The target was an AraC family transcriptional regulator from Bacteroidales.

Target sequence: MDNGLTRDRTAEMIGTNRTYLSRVINEKTGMSFVNYLNSYRIEKALEILSDTDDDTPLKAIGPAVGFSSMSTFYKLFQEKVGMTPTKYRQKIIEISKNDNLTKSA

Starting nanobody, numbered sequentially along the chain: QVQLVESGGGLVQAGGSLRLSCAASGFTNYAMYMAWYRQAPGKEREWVAAIFMRFGTTRYADSVKGRFTISRDNAKNTVYLQMNSLKPEDTAVYYCNVKEIAPNGGILDYWGQGTQVTVSA

This is the structural model for those sequences.
Amino acid sequence: MDNGLTRDRTAEMIGTNRTYLSRVINEKTGMSFVNYLNSYRIEKALEILSDTDDDTPLKAIGPAVGFSSMSTFYKLFQEKVGMTPTKYRQKIIEISKNDNLTKSA
Amino acid sequence: QVQLVESGGGLVQAGGSLRLSCAASGFTNYAMYMAWYRQAPGKEREWVAAIFMRFGTTRYADSVKGRFTISRDNAKNTVYLQMNSLKPEDTAVYYCNVKEIAPNGGILDYWGQGTQVTVSA
């Protein structure tokens, strides 16, 4: 999925006009198109951050998933996920360390 | 309440194959990371493979790369471990493990009861 999608590009990709797309999204989710798009962008950021082999710098993740502002990215990530992107990546790394344990408690 | 049920273990000759399943229920949290561990008699429990259920990203211990494949069925909340080219060294109790990141940042950690895999020479 294209991470930089506007409403018009999303509608183009699925073969419908943007008024209809906005209506369907609102009916199915209760969200505005902008809120839905930002939720999708945060989901893509979670995917990058959840891959311990992906070393994309934190400063590059927001732009990569379609945010033009780092502060907007961090604010929305915290709002939707309940923690910062930094803390989330740290927790994923912590889980991965536990996966490599050779001694059990 | 999370429940984990492993199945698919058994006795197999070296070079053979087995498929393990771990069915999970009761998950309510945001990020779910499922793994297989194994423990041979007298040895420490060791990690084998893992999958991040939401995105399907997989990881493998070097000792099983190319022989084992972890996969998922999100509709059934089930993880599979396909074990090919089995060796006597793979003999162990295999445990299903789930880790979740809670909304407050805590890590929740759940274990199955284990299933025995025995590979005869």

All structures and outcomes described here were computed from models of the binding interface, not measured.

## Mutant 1: Y30F and R54K

Y30F altered a CDR1 residue with no stable target contact, while R54K replaced a CDR2 arginine salt-bridged to target E43. The pair was predicted to be damaging. The mutant could not be placed reliably on the target, so contacts offered no explanation.

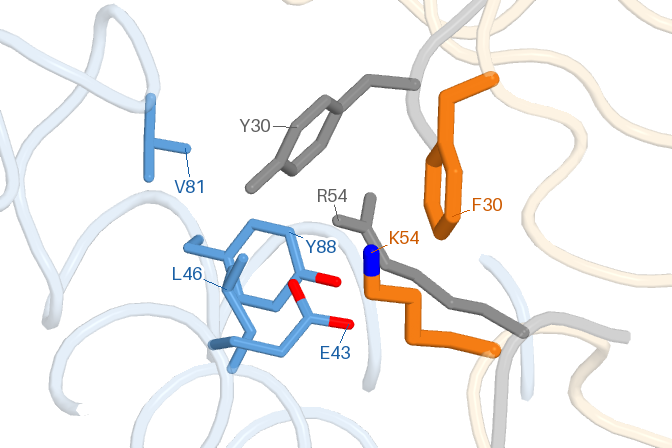
R54K and Y30F are overlaid on the earlier pose near target E43, L46, V81 and Y88, with old side chains gray, new ones orange and target residues blue. Only one of the repeated predictions is pictured each time, with dashes for its possible hydrogen bonds; the text follows the consensus of the predictions, so the two can differ.

## Mutant 2: R54P and T57K

R54P removed the same bridge to target E43, and T57K changed a CDR2 residue that grazed target D51. Affinity was expected to fall relative to the starting design. Again no dependable binding geometry emerged, and the two effects could not be separated.

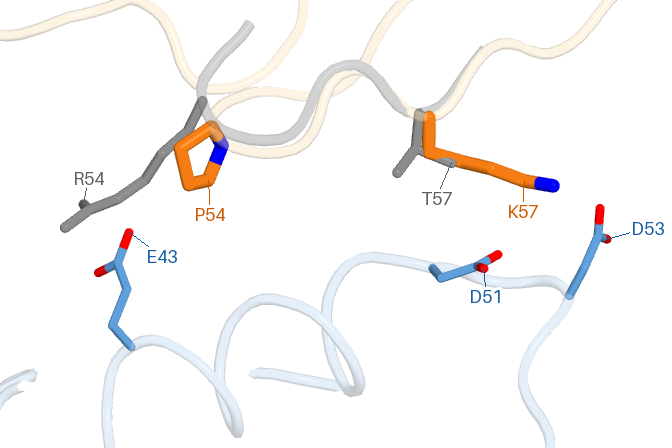
T57K and R54P are overlaid on the earlier pose beside target E43, D51 and D53.

## Mutant 3: Y30S and R59K

Y30S shortened the unengaged tyrosine, and R59K replaced a CDR2 arginine hydrogen-bonded to target S96. The substitutions were predicted to be tolerated but were not retained. Binder S30 remained unengaged, while K59 formed a hydrogen bond to target T52 and a salt bridge to target D53, perhaps an even exchange.

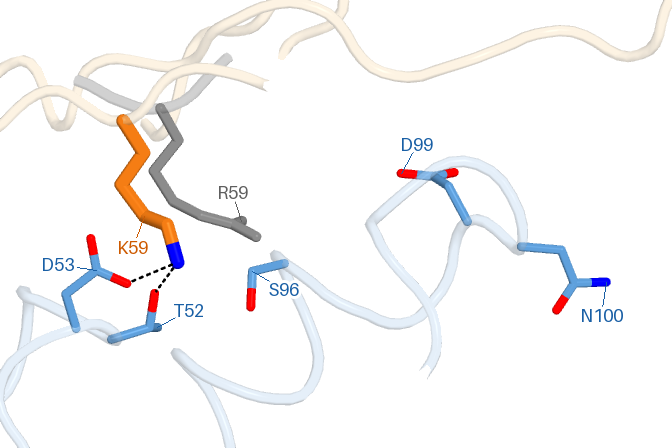
R59K is shown with target T52, D53 and S96.

## Mutant 4: Y33T and F55L

Y33T replaced a CDR1 ring that lay against target I95 and D99 and hydrogen-bonded to the latter. F55L replaced a CDR2 ring covering target E43, L46, E47 and S50. The combination was expected to reduce affinity, leaving the starting design as the running best. Without a trustworthy model of the complex, the cause stayed unresolved.

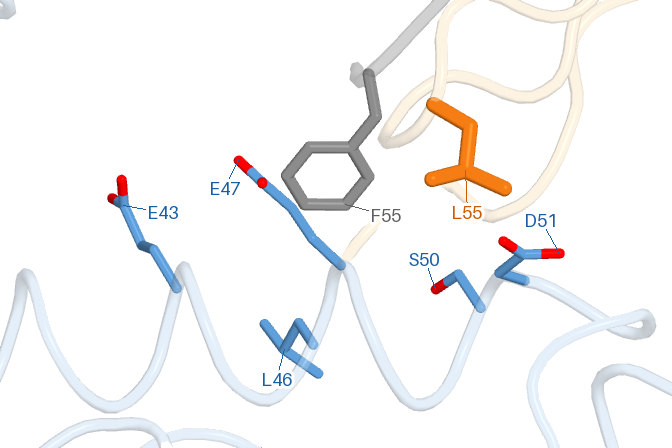
F55L is shown with target E43, L46, E47 and S50.

## Mutant 5: Y33R and T57K

Y33R and T57K introduced positive charges where tyrosine had met target I95 and D99 and threonine had skimmed target D51. This mutant was predicted to be advantageous and became the running best. Binder R33 still touched target I95 and formed a salt bridge with D99, while binder K57 paired with target D51 and D53. Matching these carboxylates probably outweighed the loss of binder Y37's packing and K99's salt bridge at target D99, although neither substitution could be credited alone.

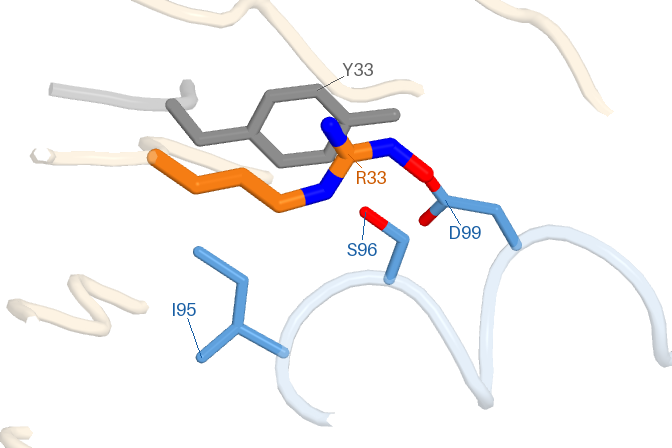
Y33R is shown with target I95, S96 and D99.

## Mutant 6: F55K and A102L

F55K replaced the ring spanning target E43, L46, E47 and S50, and A102L enlarged a CDR3 residue just within reach of target M83. Predicted to be damaging, the pair was dropped. Binder K55 touched target E47 and bridged to D51, while binder L102 stayed peripheral. The new ion pair may not have repaid the lost packing.

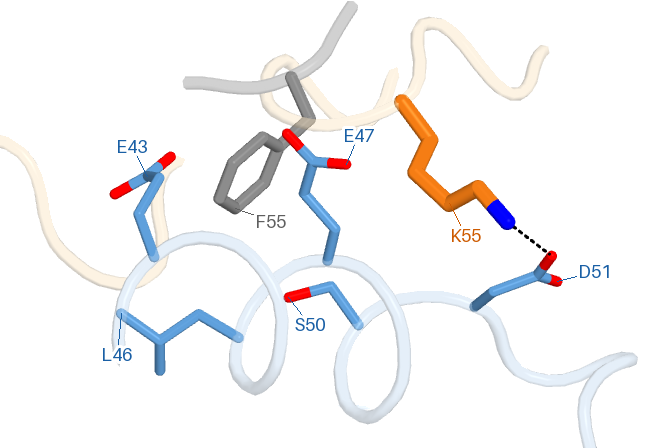
F55K is shown with target E43, L46, E47, S50 and D51.

## Mutant 7: A31V and R33Y

A31V enlarged a CDR1 residue that brushed target Y88 and I95, and R33Y reverted the arginine paired with target D99. Reduced affinity was expected, and the running best stood. Binder V31 settled against target Y88, and the tyrosine recovered its original contacts. Trading a salt bridge for a neutral hydrogen-bond donor was the likelier cost.

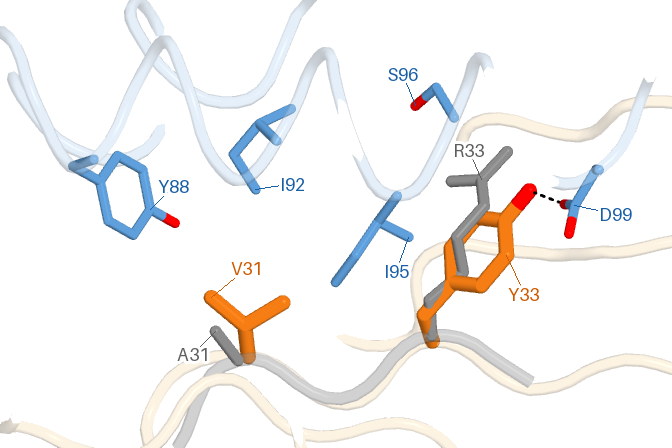
R33Y and A31V are shown with target Y88, I95 and D99.

## Mutant 8: F55Y and I107L

F55Y added a hydroxyl to the ring over target E43, L46, E47 and S50. I107L reshaped a CDR3 side chain resting on target K91, E94 and I95. The mutant was predicted to be damaging and was set aside. Binder L107 kept its partners, but Y55 lost target E43 and L46, and binder I101 lost target I95. New packing by binder M32 apparently did not compensate.

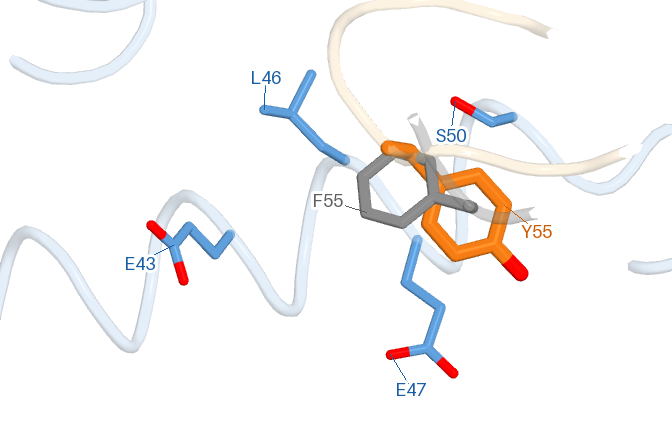
F55Y is shown with target E43, L46, E47 and S50.

## Mutant 9: R54P and F55S

R54P and F55S replaced adjacent CDR2 residues, the arginine bridged to target E43 and the ring lying along the same helix. Together they were expected to enhance affinity, and both entered the running best. Binder P54 rested on target L46 and S50. Binder S55 touched target E47 and D51 and hydrogen-bonded with S50 through backbone and side-chain groups, while binder F52 gained contact with target I95 and S96.

Compact residues may have let the loop sit close enough for these hydrogen bonds. R54P had also been part of mutant 2, so its value seemed to depend on the surrounding sequence.

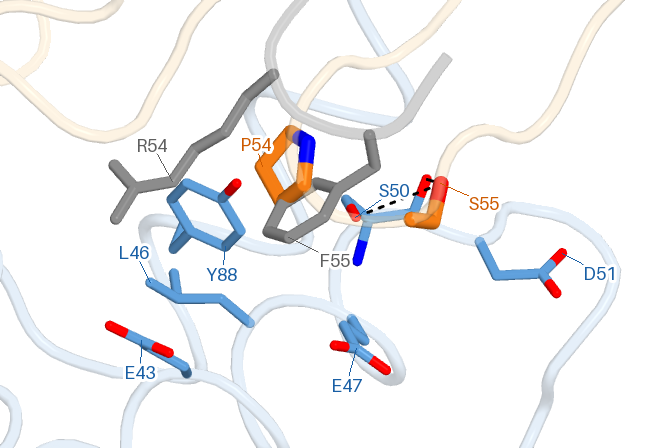
F55S and R54P are shown with target E43, L46, E47, S50 and D51.

## Mutant 10: P54I and I101E

P54I replaced the proline on target L46 and S50. I101E put a charge in CDR3, where isoleucine had nestled among target M83, Y88, K91, I92 and I95. The pair was predicted to be severely damaging and was discarded. No reliable pose was found, but the cost of burying a carboxylate in a largely nonpolar patch and the loss of proline's rigidity were both plausible causes.

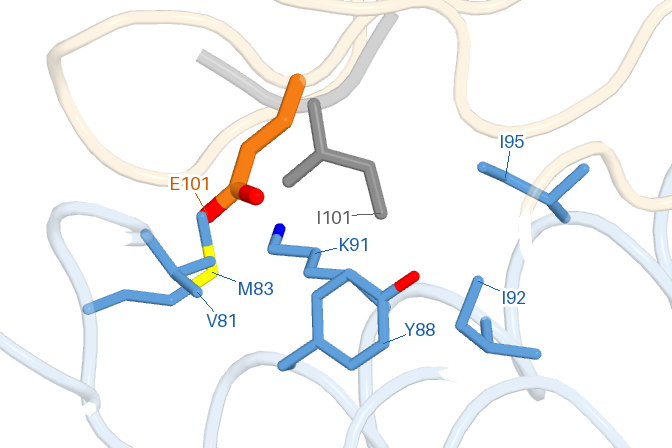
I101E is overlaid on the earlier pose among target M83, Y88, K91, I92 and I95.

## Mutant 11: F52L and I101H

F52L removed a CDR2 ring touching target I92, I95 and S96, and I101H replaced the isoleucine in the patch around target Y88. These substitutions were predicted to be tolerated, leaving the running best unchanged. Binder L52 kept only target I92, and binder H101 shifted to target V81, hydrogen-bonding to its backbone. Fresh packing of binder M32 against target I92 and I95 may have helped offset the losses.

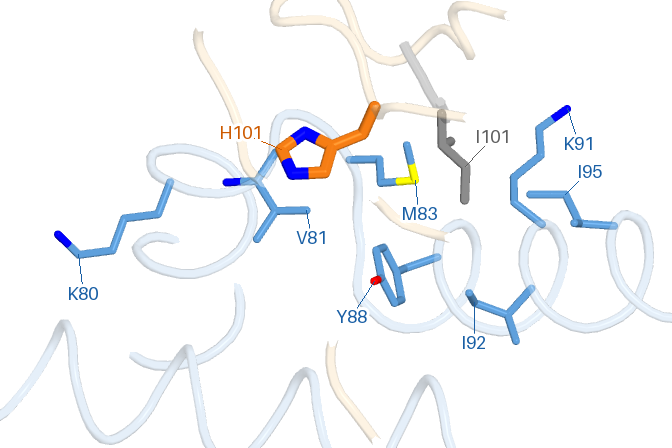
I101H is shown with target V81, M83, Y88, I92 and I95.

## Mutant 12: F52R and I107V

F52R replaced the ring on target I92, I95 and S96, and I107V trimmed the side chain on target K91, E94 and I95. The mutant was expected to reduce affinity and was not kept. Binder R52 touched target T52 and hydrogen-bonded to S96 but left both isoleucines, while binder V107 lost target E94. Thinner packing along this helix was a possible reason.

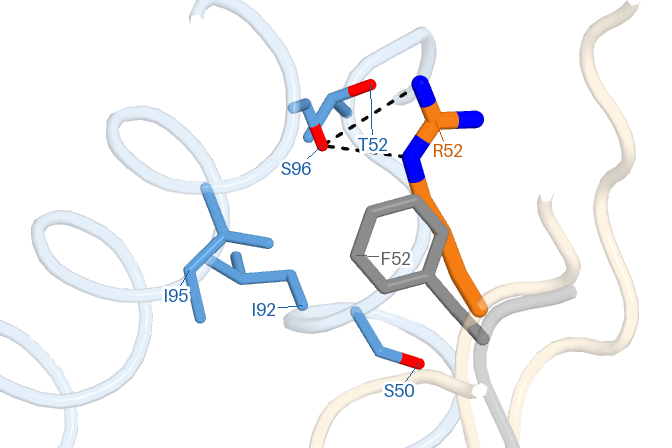
F52R is shown with target T52, I92, I95 and S96.

## Mutant 13: A102L and G105T

In CDR3, A102L enlarged the alanine at the edge of target M83, and G105T replaced a glycine whose backbone hydrogen-bonded to target K91. Predicted affinity was essentially unchanged, and neither was adopted. Binder L102 remained marginal and T105 had no lasting contact, suggesting that the backbone bond was dispensable.

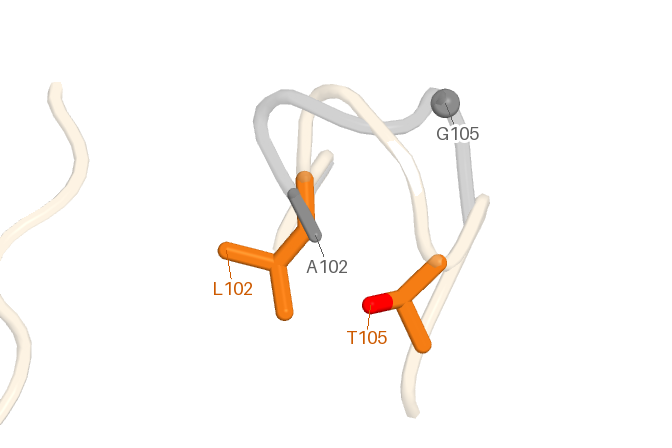
G105T and A102L are shown with the old binder overlaid on the new pose and no target residue near enough to draw.

## Mutant 14: Y30R

Y30R replaced a CDR1 tyrosine that by now leaned on target L46 and K80. This single substitution was predicted to be strongly advantageous and gave the new running best. Binder R30 kept the contact with target L46 and formed a salt bridge with target E43, while binder M32 gained target I92 and I95, although a few contacts elsewhere lapsed. Arginine probably suited the site because its aliphatic stem could cover the leucine while its charged tip reached the glutamate once paired with binder R54.

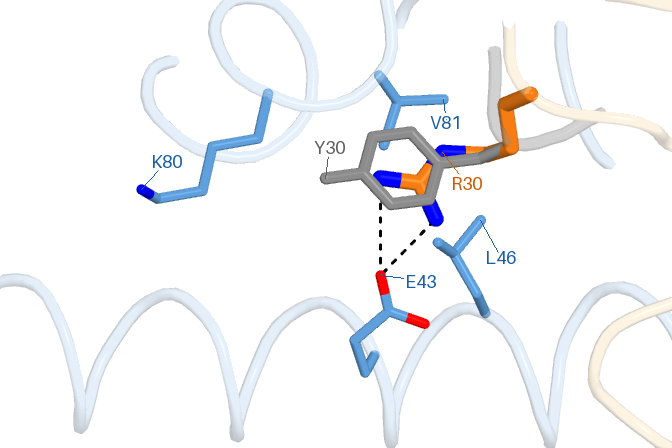
Y30R is shown with target E43, L46, K80 and V81.

## Mutant 15: G105E

G105E added an acidic side chain where glycine now only grazed target G82, M83 and K87. It was predicted to be tolerated and was not carried forward. Binder E105 lay against target M83 and K87 and hydrogen-bonded to the backbone of target T84. The contacts did not explain why no gain followed.

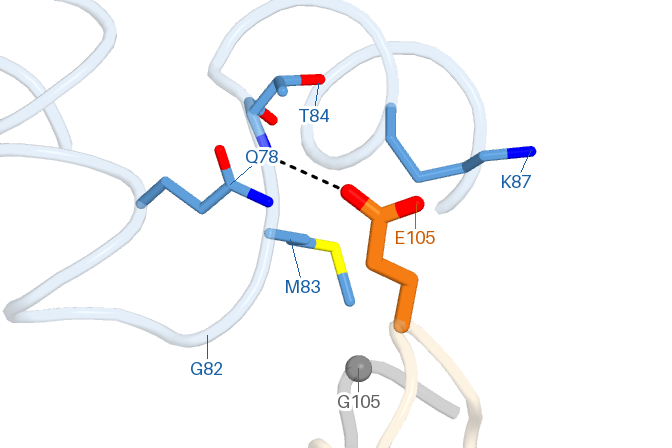
G105E is shown with target G82, M83, T84 and K87.

## Mutant 16: R30Y and R33Q

R30Y and R33Q replaced the arginines paired with target E43 and D99, respectively. The pair was expected to reduce affinity, so both arginines stayed. Binder Y30 touched target L46, K80 and V81 and made a backbone hydrogen bond to target Y88, whereas binder Q33 scarcely reached the target. Losing both salt bridges probably dominated, even though binder R59 took up target D99.

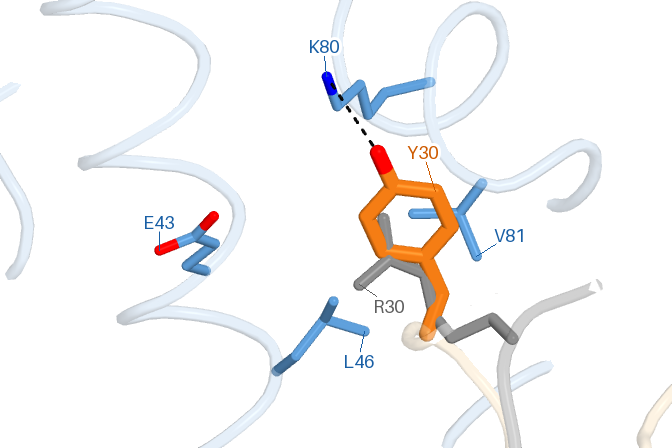
R30Y is shown with target E43, L46, K80 and V81.

## Mutant 17: M32I and I101L

M32I replaced a CDR1 methionine spread across target Y88, K91, I92 and I95, and I101L altered the residue on target M83 and Y88. The mutant was predicted to be damaging and was not retained. Binder L101 added target V81, but binder I32 hardly reached its patch, and binder M53 and S55 lost hydrogen bonds to target Y88 and S50. Shorter, branched isoleucine probably lacked methionine's reach.

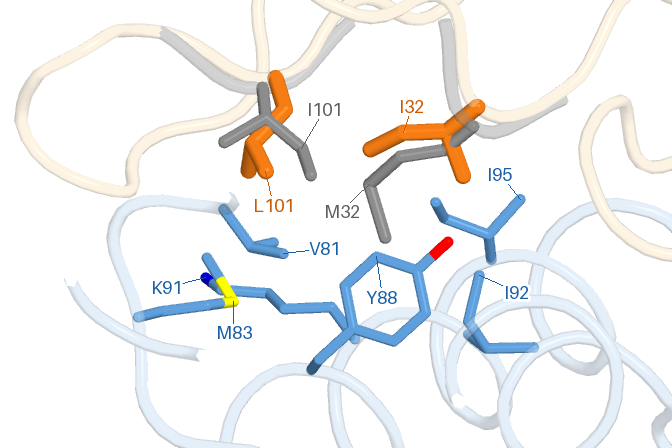
M32I and I101L are shown with target V81, M83, Y88, K91, I92 and I95.

## What the predictions favored

The best design overall was mutant 14, which carried Y30R, Y33R, R54P, F55S and T57K and was predicted to bind far better than the starting nanobody.

Final sequence: QVQLVESGGGLVQAGGSLRLSCAASGFTNRAMRMAWYRQAPGKEREWVAAIFMPSGKTRYADSVKGRFTISRDNAKNTVYLQMNSLKPEDTAVYYCNVKEIAPNGGILDYWGQGTQVTVSA

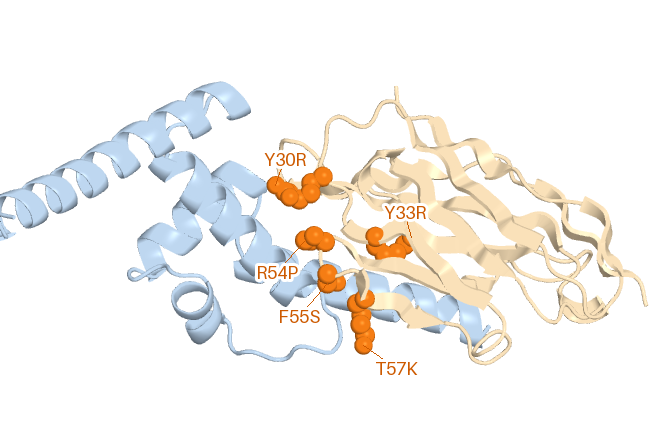
The final complex is shown with the target pale blue, the binder pale orange and the side chains that differ from the start as orange spheres.

The predictions favored positive side chains facing the target's acidic residues: arginine at binder position 30 for target E43, arginine at 33 for target D99 and lysine at 57 for target D53. Only the first was shown to help by a single substitution. In CDR2, proline at 54 with serine at 55 suited the target helix from L46 to S50.

The patch formed by target M83, Y88, I92 and I95 was covered by hydrophobic side chains, namely a long, flexible methionine at binder position 32, phenylalanine at 52 and isoleucine at 101. Binder framework residues Y37 and W47, never varied, added contacts around target D99, while binder positions 59, 102 and 105 accepted the alternatives tried.

The predictions argued against removing the CDR1 arginines, shortening binder residue 32, placing an acid at 101, or adding positive charge at 52 or 55, although each of these warnings came from a double mutant. Charge appeared most useful where it reached an opposite charge while preserving the nonpolar packing beside it.